# Substitutions in a minibinder against ZapA

The target is the bacterial cell division protein ZapA.

Target sequence: MSEGPRQTVEISLMGQTYVVSCAPGEEEELAQAARYLDQAMNGIQSRGRTISIDKVAMMAGLNITHELIREMAARKALEERLARLSEQLEQGLEHRNRNNSA

Starting binder: SPSLLSGFSAEEFEAMARFMDDARATVIAVADDDDRPQIRALRSLARIFIAATEQALDRADEEGTPPEVVRAAERFLEALQRFEETLTELLS

A model of the two together, with the target as the first chain:
């Protein structure tokens, strides 16, 4: 069980407090992301009073989710492309070695 | 507060629910062990929004939230919960 290293982080978004559990070492990154999210929300509120606080928070969170998932997909696509190119290179080297030894 | 998430239309909640289910499908298709820090971050965000949406739904009657918005918010909450559950499984 890893309950001993589990941490909790309190996050404030537009004056609303949330308690989030995380692994050790992730507290600072999550707190920083929450501060950036809160700053983006406060900046929008001061300029566009017609946009609800809840809408801004949800839109920002969905944007972050979208970006993280896009990065994961891009990494996977790159890994698959590199694997295909490596296989093609190995096949070319095997072919070249046979030709050279003849 | 009592006004959290009251600014969304039913159509917006339904779109967000579809977005979350699409995000879930993508994570299932592409995630691997190298993505564990990103998966943890996504799970943390999902838990924040689950808590926020639950609080908004608990206040829906006293705030007079239209029934179609309540139903759409419940669908969004279910999509968030499916997403969080999938991320937890990937981390186990």
């Amino acid at each position: 069980m890893s309950e001993g290293p589990r941490q909790t982080v309190e996050i404030s978004l537009m004056g609303q407090t949330y308690v989030v559990s995380c692994a050790p070492g992730e507290e600072e990154e999550l707190a920083q992301a929450a501060r950036y999210l809160d700053q983006a929300m406060n900046g929008i509120q001061s300029r566009g009073r017609t946009i609800s606080i809840d809408k801004v928070a949800m839109m920002a969170g969905l944007n972050i989710t979208h970006e993280l998932i896009r990065e994961m997909a891009a990494r996977k696509a790159l890994e698959e492309r590199l694997a295909r190119l490596s296989e093609q290179l190995e096949q070319g080297l095997e072919h070249r070695n046979r030709n050279n030894s003849a | 507060s009592p006004s959290l998430l009251s600014g969304f239309s039913a159509e917006e909640f339904e779109a967000m629910a579809r977005f979350m289910d699409d995000a879930r499908a993508t994570v299932i298709a592409v995630a691997d062990d190298d993505d564990r820090p990103q998966i943890r971050a996504l799970r943390s965000l999902a838990r924040i929004f689950i808590a926020a949406t639950e609080q908004a739904l608990d206040r829906a009657d006293e705030e007079g939230t239209p029934p179609e918005v309540v139903r759409a918010a419940e669908r969004f909450l279910e999509a968030l919960q499916r997403f969080e559950e999938t991320l937890t499984e990937l981390l186990s």

All structures and binding effects described here are computed predictions, not measurements.

## Trial 1: S1I/V30E/F49I

Is there any binding benefit from S1I/V30E/F49I?

Prediction: None. It is a liability, so the starting binder remains the parent sequence, on which the next variant is built. Binder Phe49 lies against target Ala57, Met58 and Gly61, whereas Ile49 reaches only Met58. Binder Glu30 gives up valine's packing on target Met72, Ala73 and Lys76. Either loss could matter; binder position 1 makes no lasting contact.

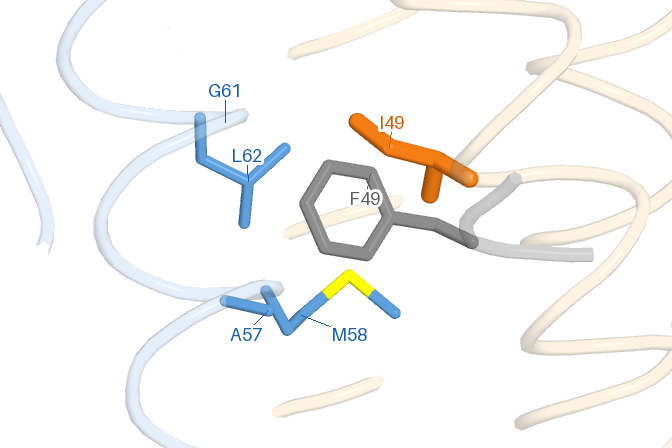
F49I is shown with the old side chain gray, the new one orange, and target Ala57, Met58, Gly61 and Leu62 blue. The close-ups each come from a single predicted structure, whose polar contacts are dashed; the description keeps to bonds found in a majority of the models.

## Trial 2: F19R/V30Q

Does F19R/V30Q improve recognition of the target?

Prediction: No, modelled recognition worsens greatly. Binder Phe19 originally rests on target Leu62, Thr65 and His66. The variant cannot be placed reliably, so its contacts are unknown, but making two hydrophobic interface residues polar is a plausible cause.

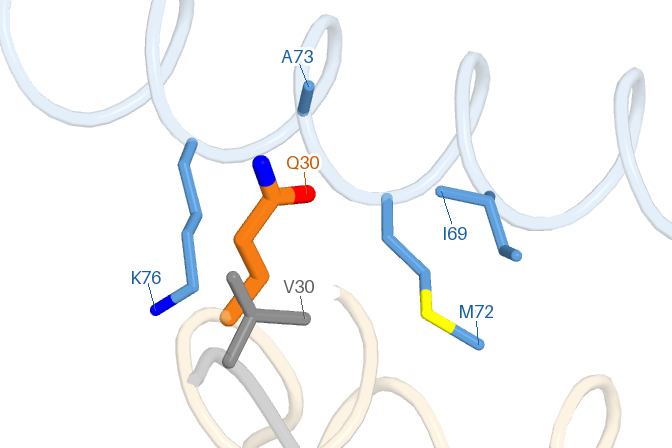
V30Q is shown with target Ile69, Met72, Ala73 and Lys76.

## Trial 3: F19H/A31L/R40Y

What does F19H/A31L/R40Y do to affinity?

Prediction: It sharply lowers predicted affinity, leaving no dependable bound structure. Binder Ala31 and Arg40 have little contact to lose, so suspicion falls on the smaller, more polar His19, although its effect is not isolated.

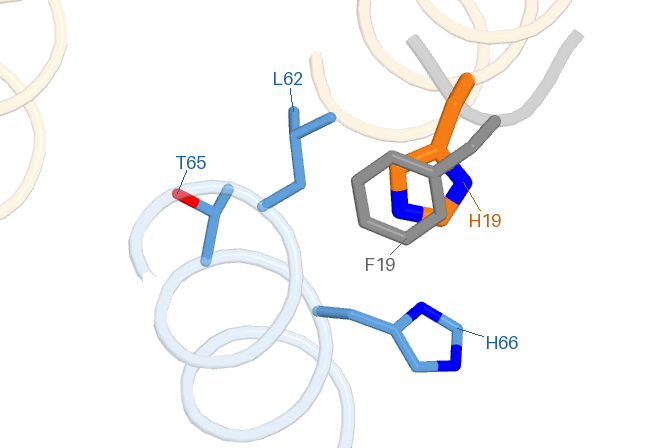
F19H is shown with target Leu62, Thr65 and His66.

## Trial 4: F8Y/V27K/S44R

Can F8Y/V27K/S44R out-bind the parent sequence?

Prediction: No, it is expected to fall far short. Binder Phe8 originally meets target Lys55 and Met58, while binder Val27 and Ser44 meet target Ile69 and Leu30, respectively. Long, charged side chains may suit those last two hydrophobic partners poorly, but the new arrangement is too uncertain to confirm this.

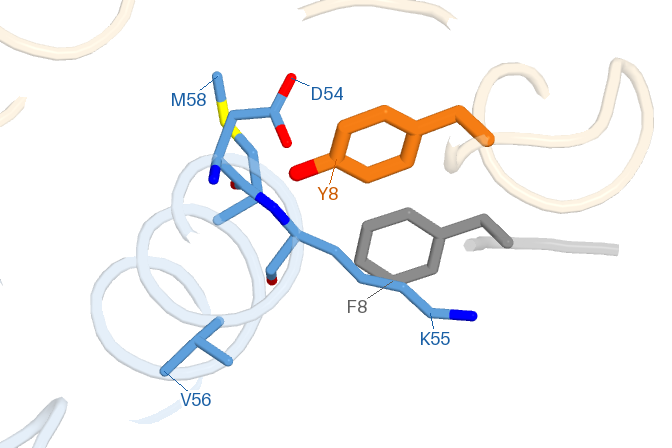
F8Y is shown with target Asp54, Lys55, Val56 and Met58.

## Trial 5: L4R/R40M/F49W

How would L4R/R40M/F49W change the interaction?

Prediction: It likely would not change it. Binder Arg4 trades a backbone hydrogen bond to target Asp54 for a salt bridge, and binder Met40 gains contact with target Glu29. Binder Trp49 keeps target Met58 and Gly61, exchanging Ala57 for Leu62. A large ring seems tolerated here, but nothing is carried forward.

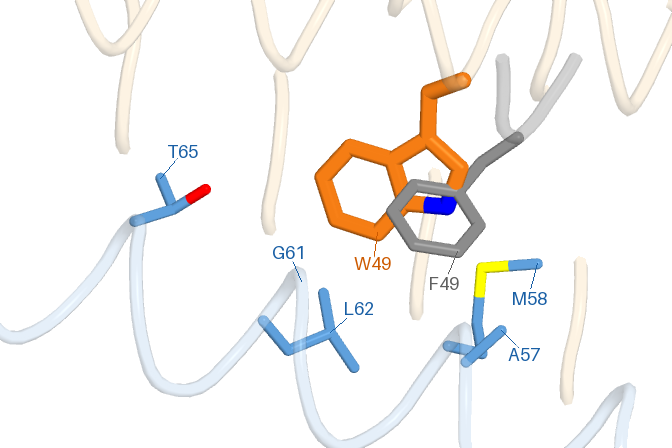
F49W is shown with target Ala57, Met58, Gly61 and Leu62.

## Trial 6: A41F/F49M

Does A41F/F49M bring any binding benefit?

Prediction: Yes, a predicted benefit, and both substitutions enter the parent sequence. Binder Ala41 only grazes target Leu68, whereas Phe41 spans target Ala33, Tyr36, Ile64 and Leu68. Flexible binder Met49 retains target Met58 and Gly61. Filling the hydrophobic space around position 41 probably helps, though the substitutions are not tested separately.

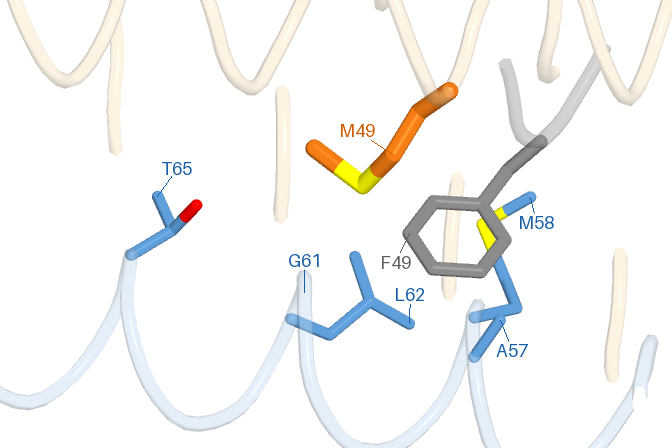
F49M is shown with target Ala57, Met58, Gly61 and Leu62.

## Trial 7: S3K/S44T/M49Y

Does S3K/S44T/M49Y confer improved recognition?

Prediction: No, computed recognition worsens. Binder Tyr49 adds a hydrogen bond to the backbone of target Ala57, binder Thr44 adds contact with target Ala33, and position 3 stays peripheral. However, binder Pro2, Gly7 and Phe8 lose contacts, so a shift in that loop may outweigh the gains.

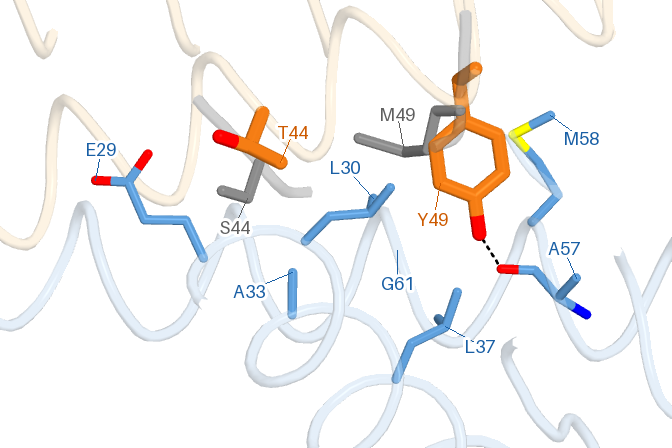
M49Y and S44T are shown with target Leu30, Ala33, Ala57, Met58 and Gly61.

## Trial 8: D35N/F41L

What does D35N/F41L do to affinity?

Prediction: Nothing meaningful; predicted affinity holds steady. Binder Leu41 keeps target Ala33, Tyr36 and Leu68 but misses Ile64, suggesting that hydrophobic bulk can serve without a ring. Binder Asn35 loses the salt bridge to target Arg75, which appears dispensable.

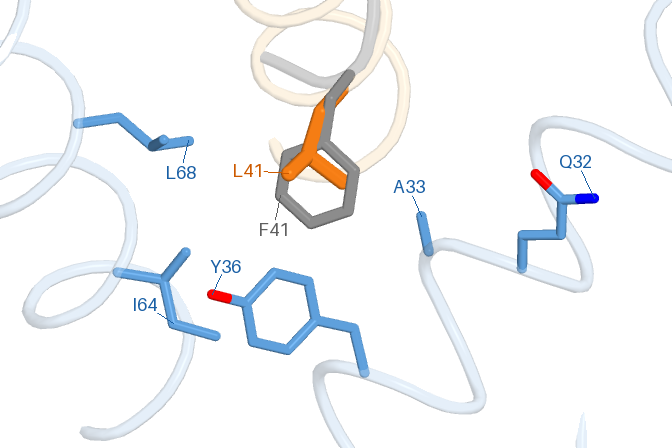
F41L is shown with target Ala33, Tyr36, Ile64 and Leu68.

## Trial 9: L42K/R43F/L45E

Can L42K/R43F/L45E out-bind the parent sequence?

Prediction: No, its modelled binding falls far short, with no reliable placement. Binder Leu42 and Leu45 originally cover target Leu37, Gly61, Ile64, Thr65 and Leu68, a largely nonpolar surface where burying charges should be costly. Binder Phe43 also cannot reproduce arginine's salt bridges to target Glu26 and Glu29.

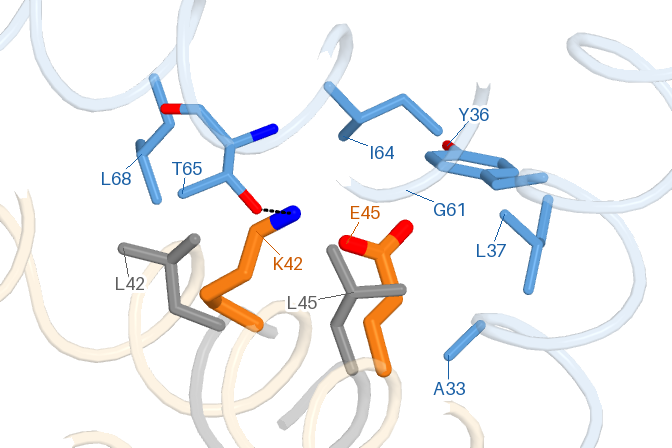
L42K and L45E are shown with target Leu37, Gly61, Ile64, Thr65 and Leu68.

## Trial 10: F19R/V30Q

How would F19R/V30Q change the interaction now that the parent sequence carries A41F/F49M?

Prediction: It likely would not change it. Binder Arg19 only skims the patch that phenylalanine covers, while Gln30 retains target Lys76 and adds a backbone hydrogen bond to it. This same pair is very damaging in trial 2, so A41F/F49M appears to reduce reliance on the binder's first helix.

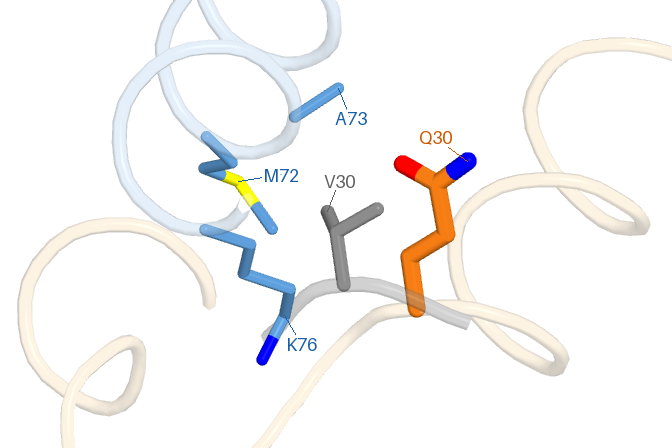
V30Q is shown with target Met72, Ala73 and Lys76.

## Trial 11: T26V/L42Y

Is there any binding benefit from T26V/L42Y?

Prediction: None. It is a large predicted liability. Binder Val26 still meets target Ile69, and binder Tyr42 adds hydrogen bonds to the backbone of target Leu68 and Ile69. Yet binder Val27, Val30 and Phe83 lose contacts, suggesting that the larger ring pushes its neighbours off the target.

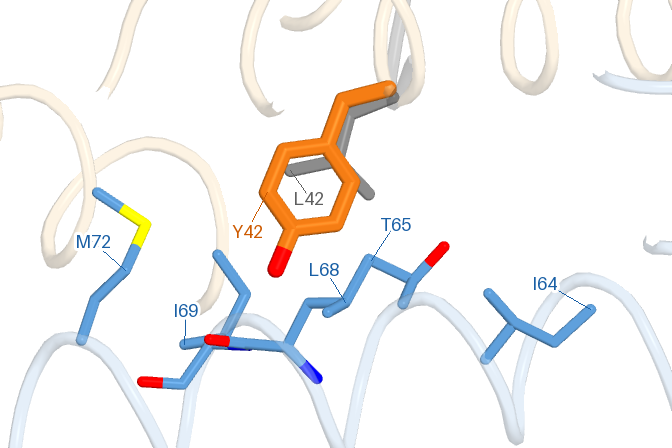
L42Y is shown with target Thr65, Leu68 and Ile69.

## Trial 12: V27E/F41Y/F83L

Does V27E/F41Y/F83L improve recognition?

Prediction: No, modelled recognition worsens. Binder Tyr41 keeps phenylalanine's partners, but Leu83 no longer reaches target Thr65. Binder Glu27 puts a charge against hydrophobic target Ile69, and nearby binder Thr26 and Val30 lose packing. Any of the substitutions could contribute.

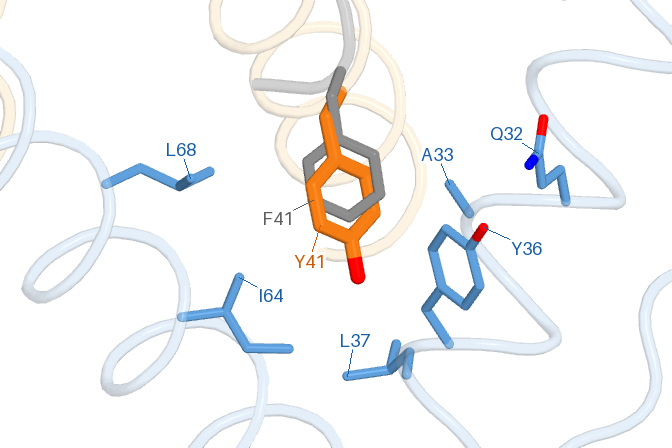
F41Y is shown with target Ala33, Tyr36, Ile64 and Leu68.

## Trial 13: M16F/F19T/A23F

What does M16F/F19T/A23F do to affinity?

Prediction: Computed affinity stays about level. Binder Phe16 meets target Leu62 as methionine does, while binder Thr19 drops out of the interface. One helical turn along, Phe23 covers target Thr65, His66 and Ile69, a patch alanine hardly reaches. The new ring may compensate for the lost one.

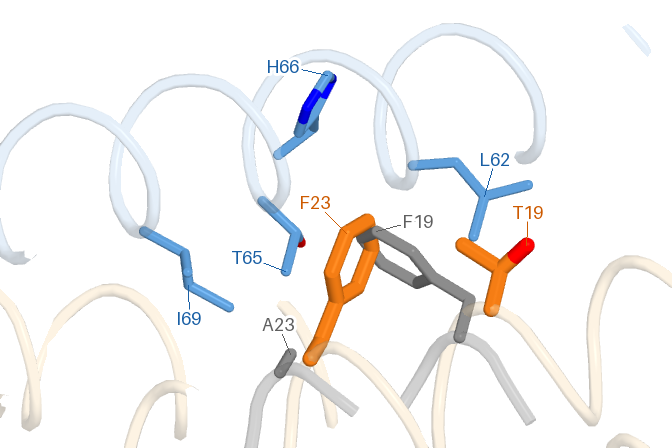
A23F and F19T are shown with target Leu62, Thr65, His66 and Ile69.

## Trial 14: F19R/F41A

Can F19R/F41A out-bind the parent sequence?

Prediction: No, it is expected to fall short. Binder Arg19 hydrogen-bonds to target His66, but binder Ala41 vacates its hydrophobic patch, and Leu45 loses target Leu37 and Gly61. Because this parent sequence tolerates F19R alongside V30Q, F41A is the likelier cause.

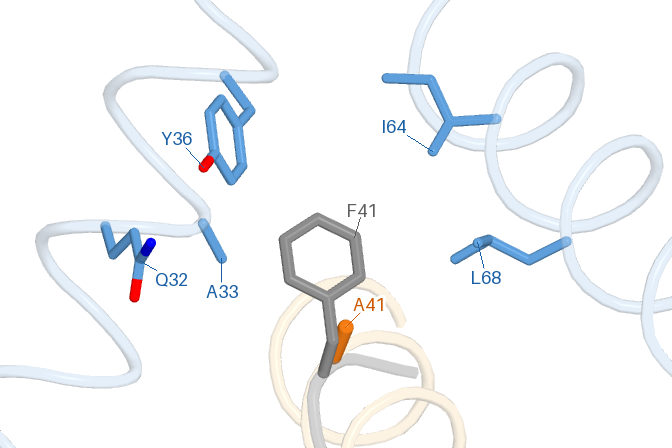
F41A is shown with target Ala33, Tyr36, Ile64 and Leu68.

## Trial 15: F19L/D34H

How would F19L/D34H change the interaction?

Prediction: It would likely make little difference. Binder Leu19 merely brushes target Leu62, giving up the ring's packing, while binder His34 removes a negative charge near target Glu79. The effects may cancel, or both may be small.

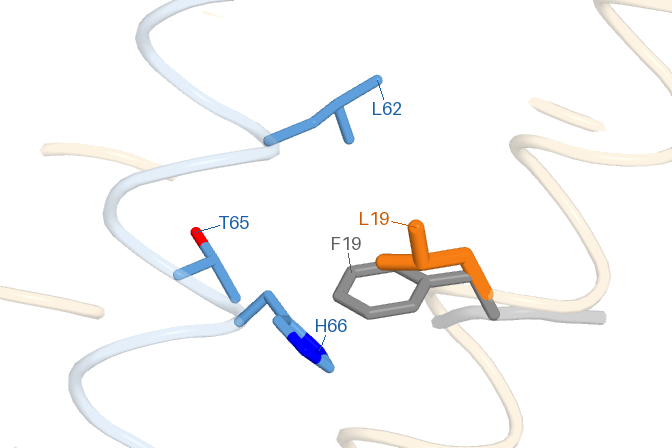
F19L is shown with target Leu62, Thr65 and His66.

## Trial 16: I39L/R40H/S44G

Does I39L/R40H/S44G bring any binding benefit?

Prediction: Yes, a large predicted benefit, and all three substitutions enter the parent sequence. Binder His40 replaces a salt bridge to target Glu29 with a hydrogen bond and packing. Binder Gly44 gives up serine's packing on target Leu30, and position 39 remains marginal. Binder Arg43 now lies against target Glu26 and Glu29, so smaller side chains may let the helices settle closer, though no single substitution can be credited.

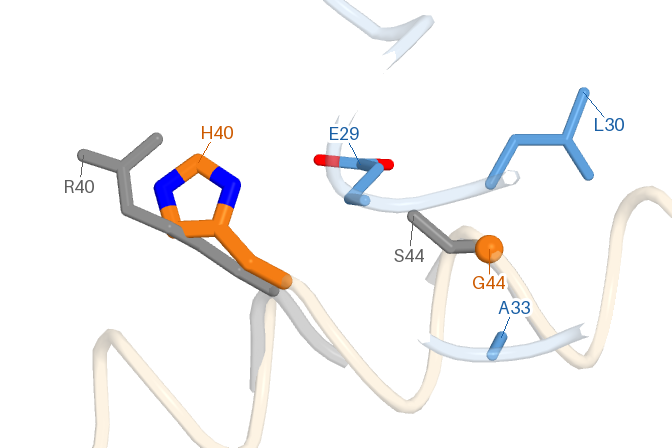
S44G and R40H are shown with target Glu29, Leu30 and Ala33.

## Trial 17: M49V/Q55Y

Does M49V/Q55Y confer improved recognition?

Prediction: No, computed recognition worsens greatly. Binder Met49 reaches target Met58, Gly61 and Leu62, while short, branched Val49 keeps only Met58, echoing isoleucine in trial 1. Binder position 55 has little contact to lose, so lost reach at 49 is the likelier explanation.

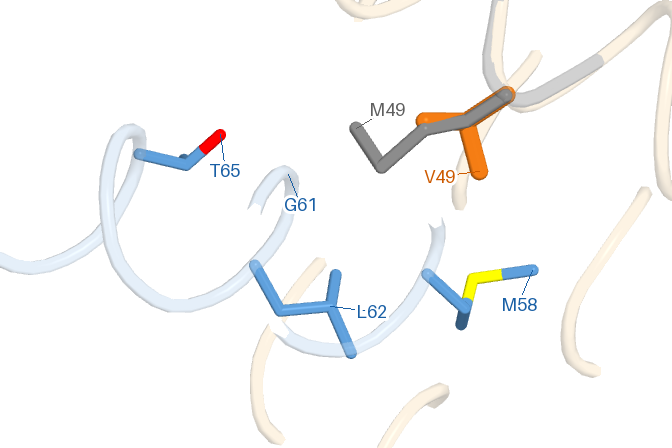
M49V is shown with target Met58, Gly61, Leu62 and Thr65.

## Trial 18: H40R/F41A/A51S

What does H40R/F41A/A51S do to affinity?

Prediction: It lowers predicted affinity steeply. Binder Arg40 lacks histidine's hydrogen bond to target Glu29, binder Ala41 keeps only target Tyr36, and binder Ser51 loses target Val20. The result fits a need for bulk at position 41, although all three losses may count.

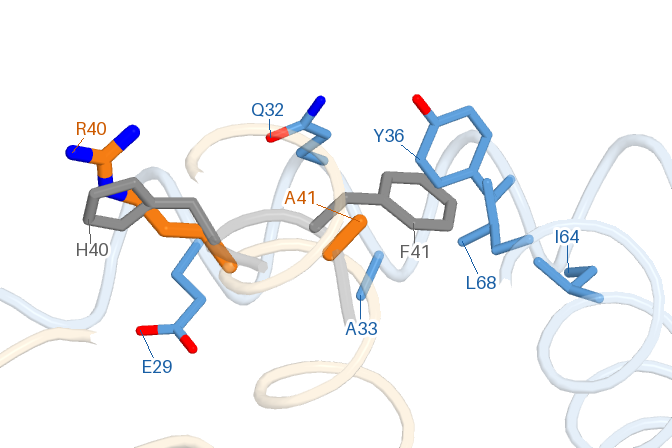
F41A and H40R are shown with target Glu29, Ala33, Tyr36, Ile64 and Leu68.

## Trial 19: D34K/D35P

Can D34K/D35P out-bind the parent sequence?

Prediction: No, the two are expected to tie, and the parent sequence stays. Neither new residue holds a contact with the target. Losing binder Asp35's interactions with target Met72 and Arg75 may be offset by removing repulsion between binder Asp34 and target Glu79, or this edge may matter little.

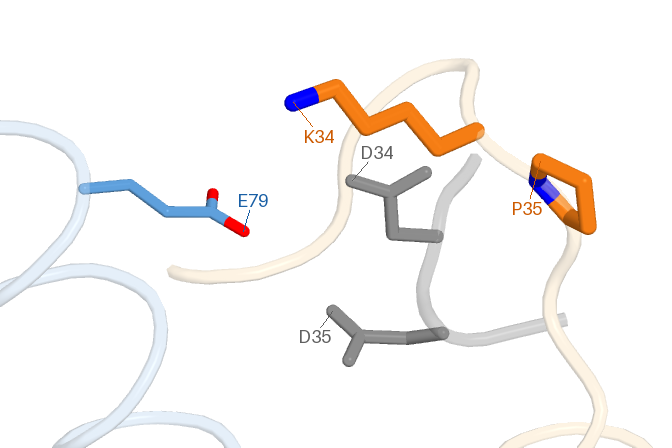
D35P and D34K are shown with target Glu79, the old binder laid onto the new pose.

## The best design: I39L/R40H/A41F/S44G/F49M

The best design combines the substitutions of trials 6 and 16 and is predicted to bind far better than the starting binder.

Final sequence: SPSLLSGFSAEEFEAMARFMDDARATVIAVADDDDRPQLHFLRGLARIMIAATEQALDRADEEGTPPEVVRAAERFLEALQRFEETLTELLS

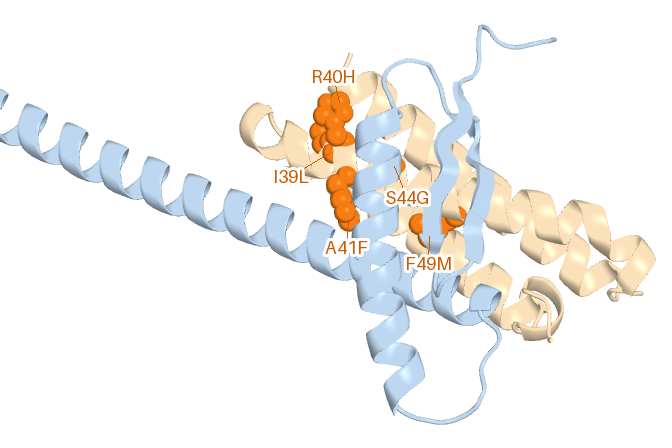
The final complex is shown with the target pale blue, the binder pale orange, and side chains that differ from the start as orange spheres.

## What ZapA wants from a binder

The predictions favor a hydrophobic face on the binder's second helix, formed by positions 41, 42, 45, 48 and 49. Position 41 suits phenylalanine or leucine against target Ala33, Tyr36 and Leu68. Position 49 suits a nonpolar side chain that reaches both target Met58 and Gly61, such as methionine, and leucine serves at 42 and 45. Beside this face, Leu39, His40 and Gly44 are favored as a set, with binder Arg43 pairing with target Glu26 and Glu29.

The binder's first helix adds packing along the target from Leu62 to Lys76, although binder Phe19 becomes replaceable once A41F/F49M is present. Binder positions 34 and 35 are also permissive.

Judging from combined substitutions, the predictions favor avoiding charge at binder positions 27, 42 and 45, alanine at 41, tyrosine at 42, side chains larger than serine at 44, and valine, isoleucine or tyrosine at 49. They also favor preserving existing packing over adding hydrogen bonds that disturb it.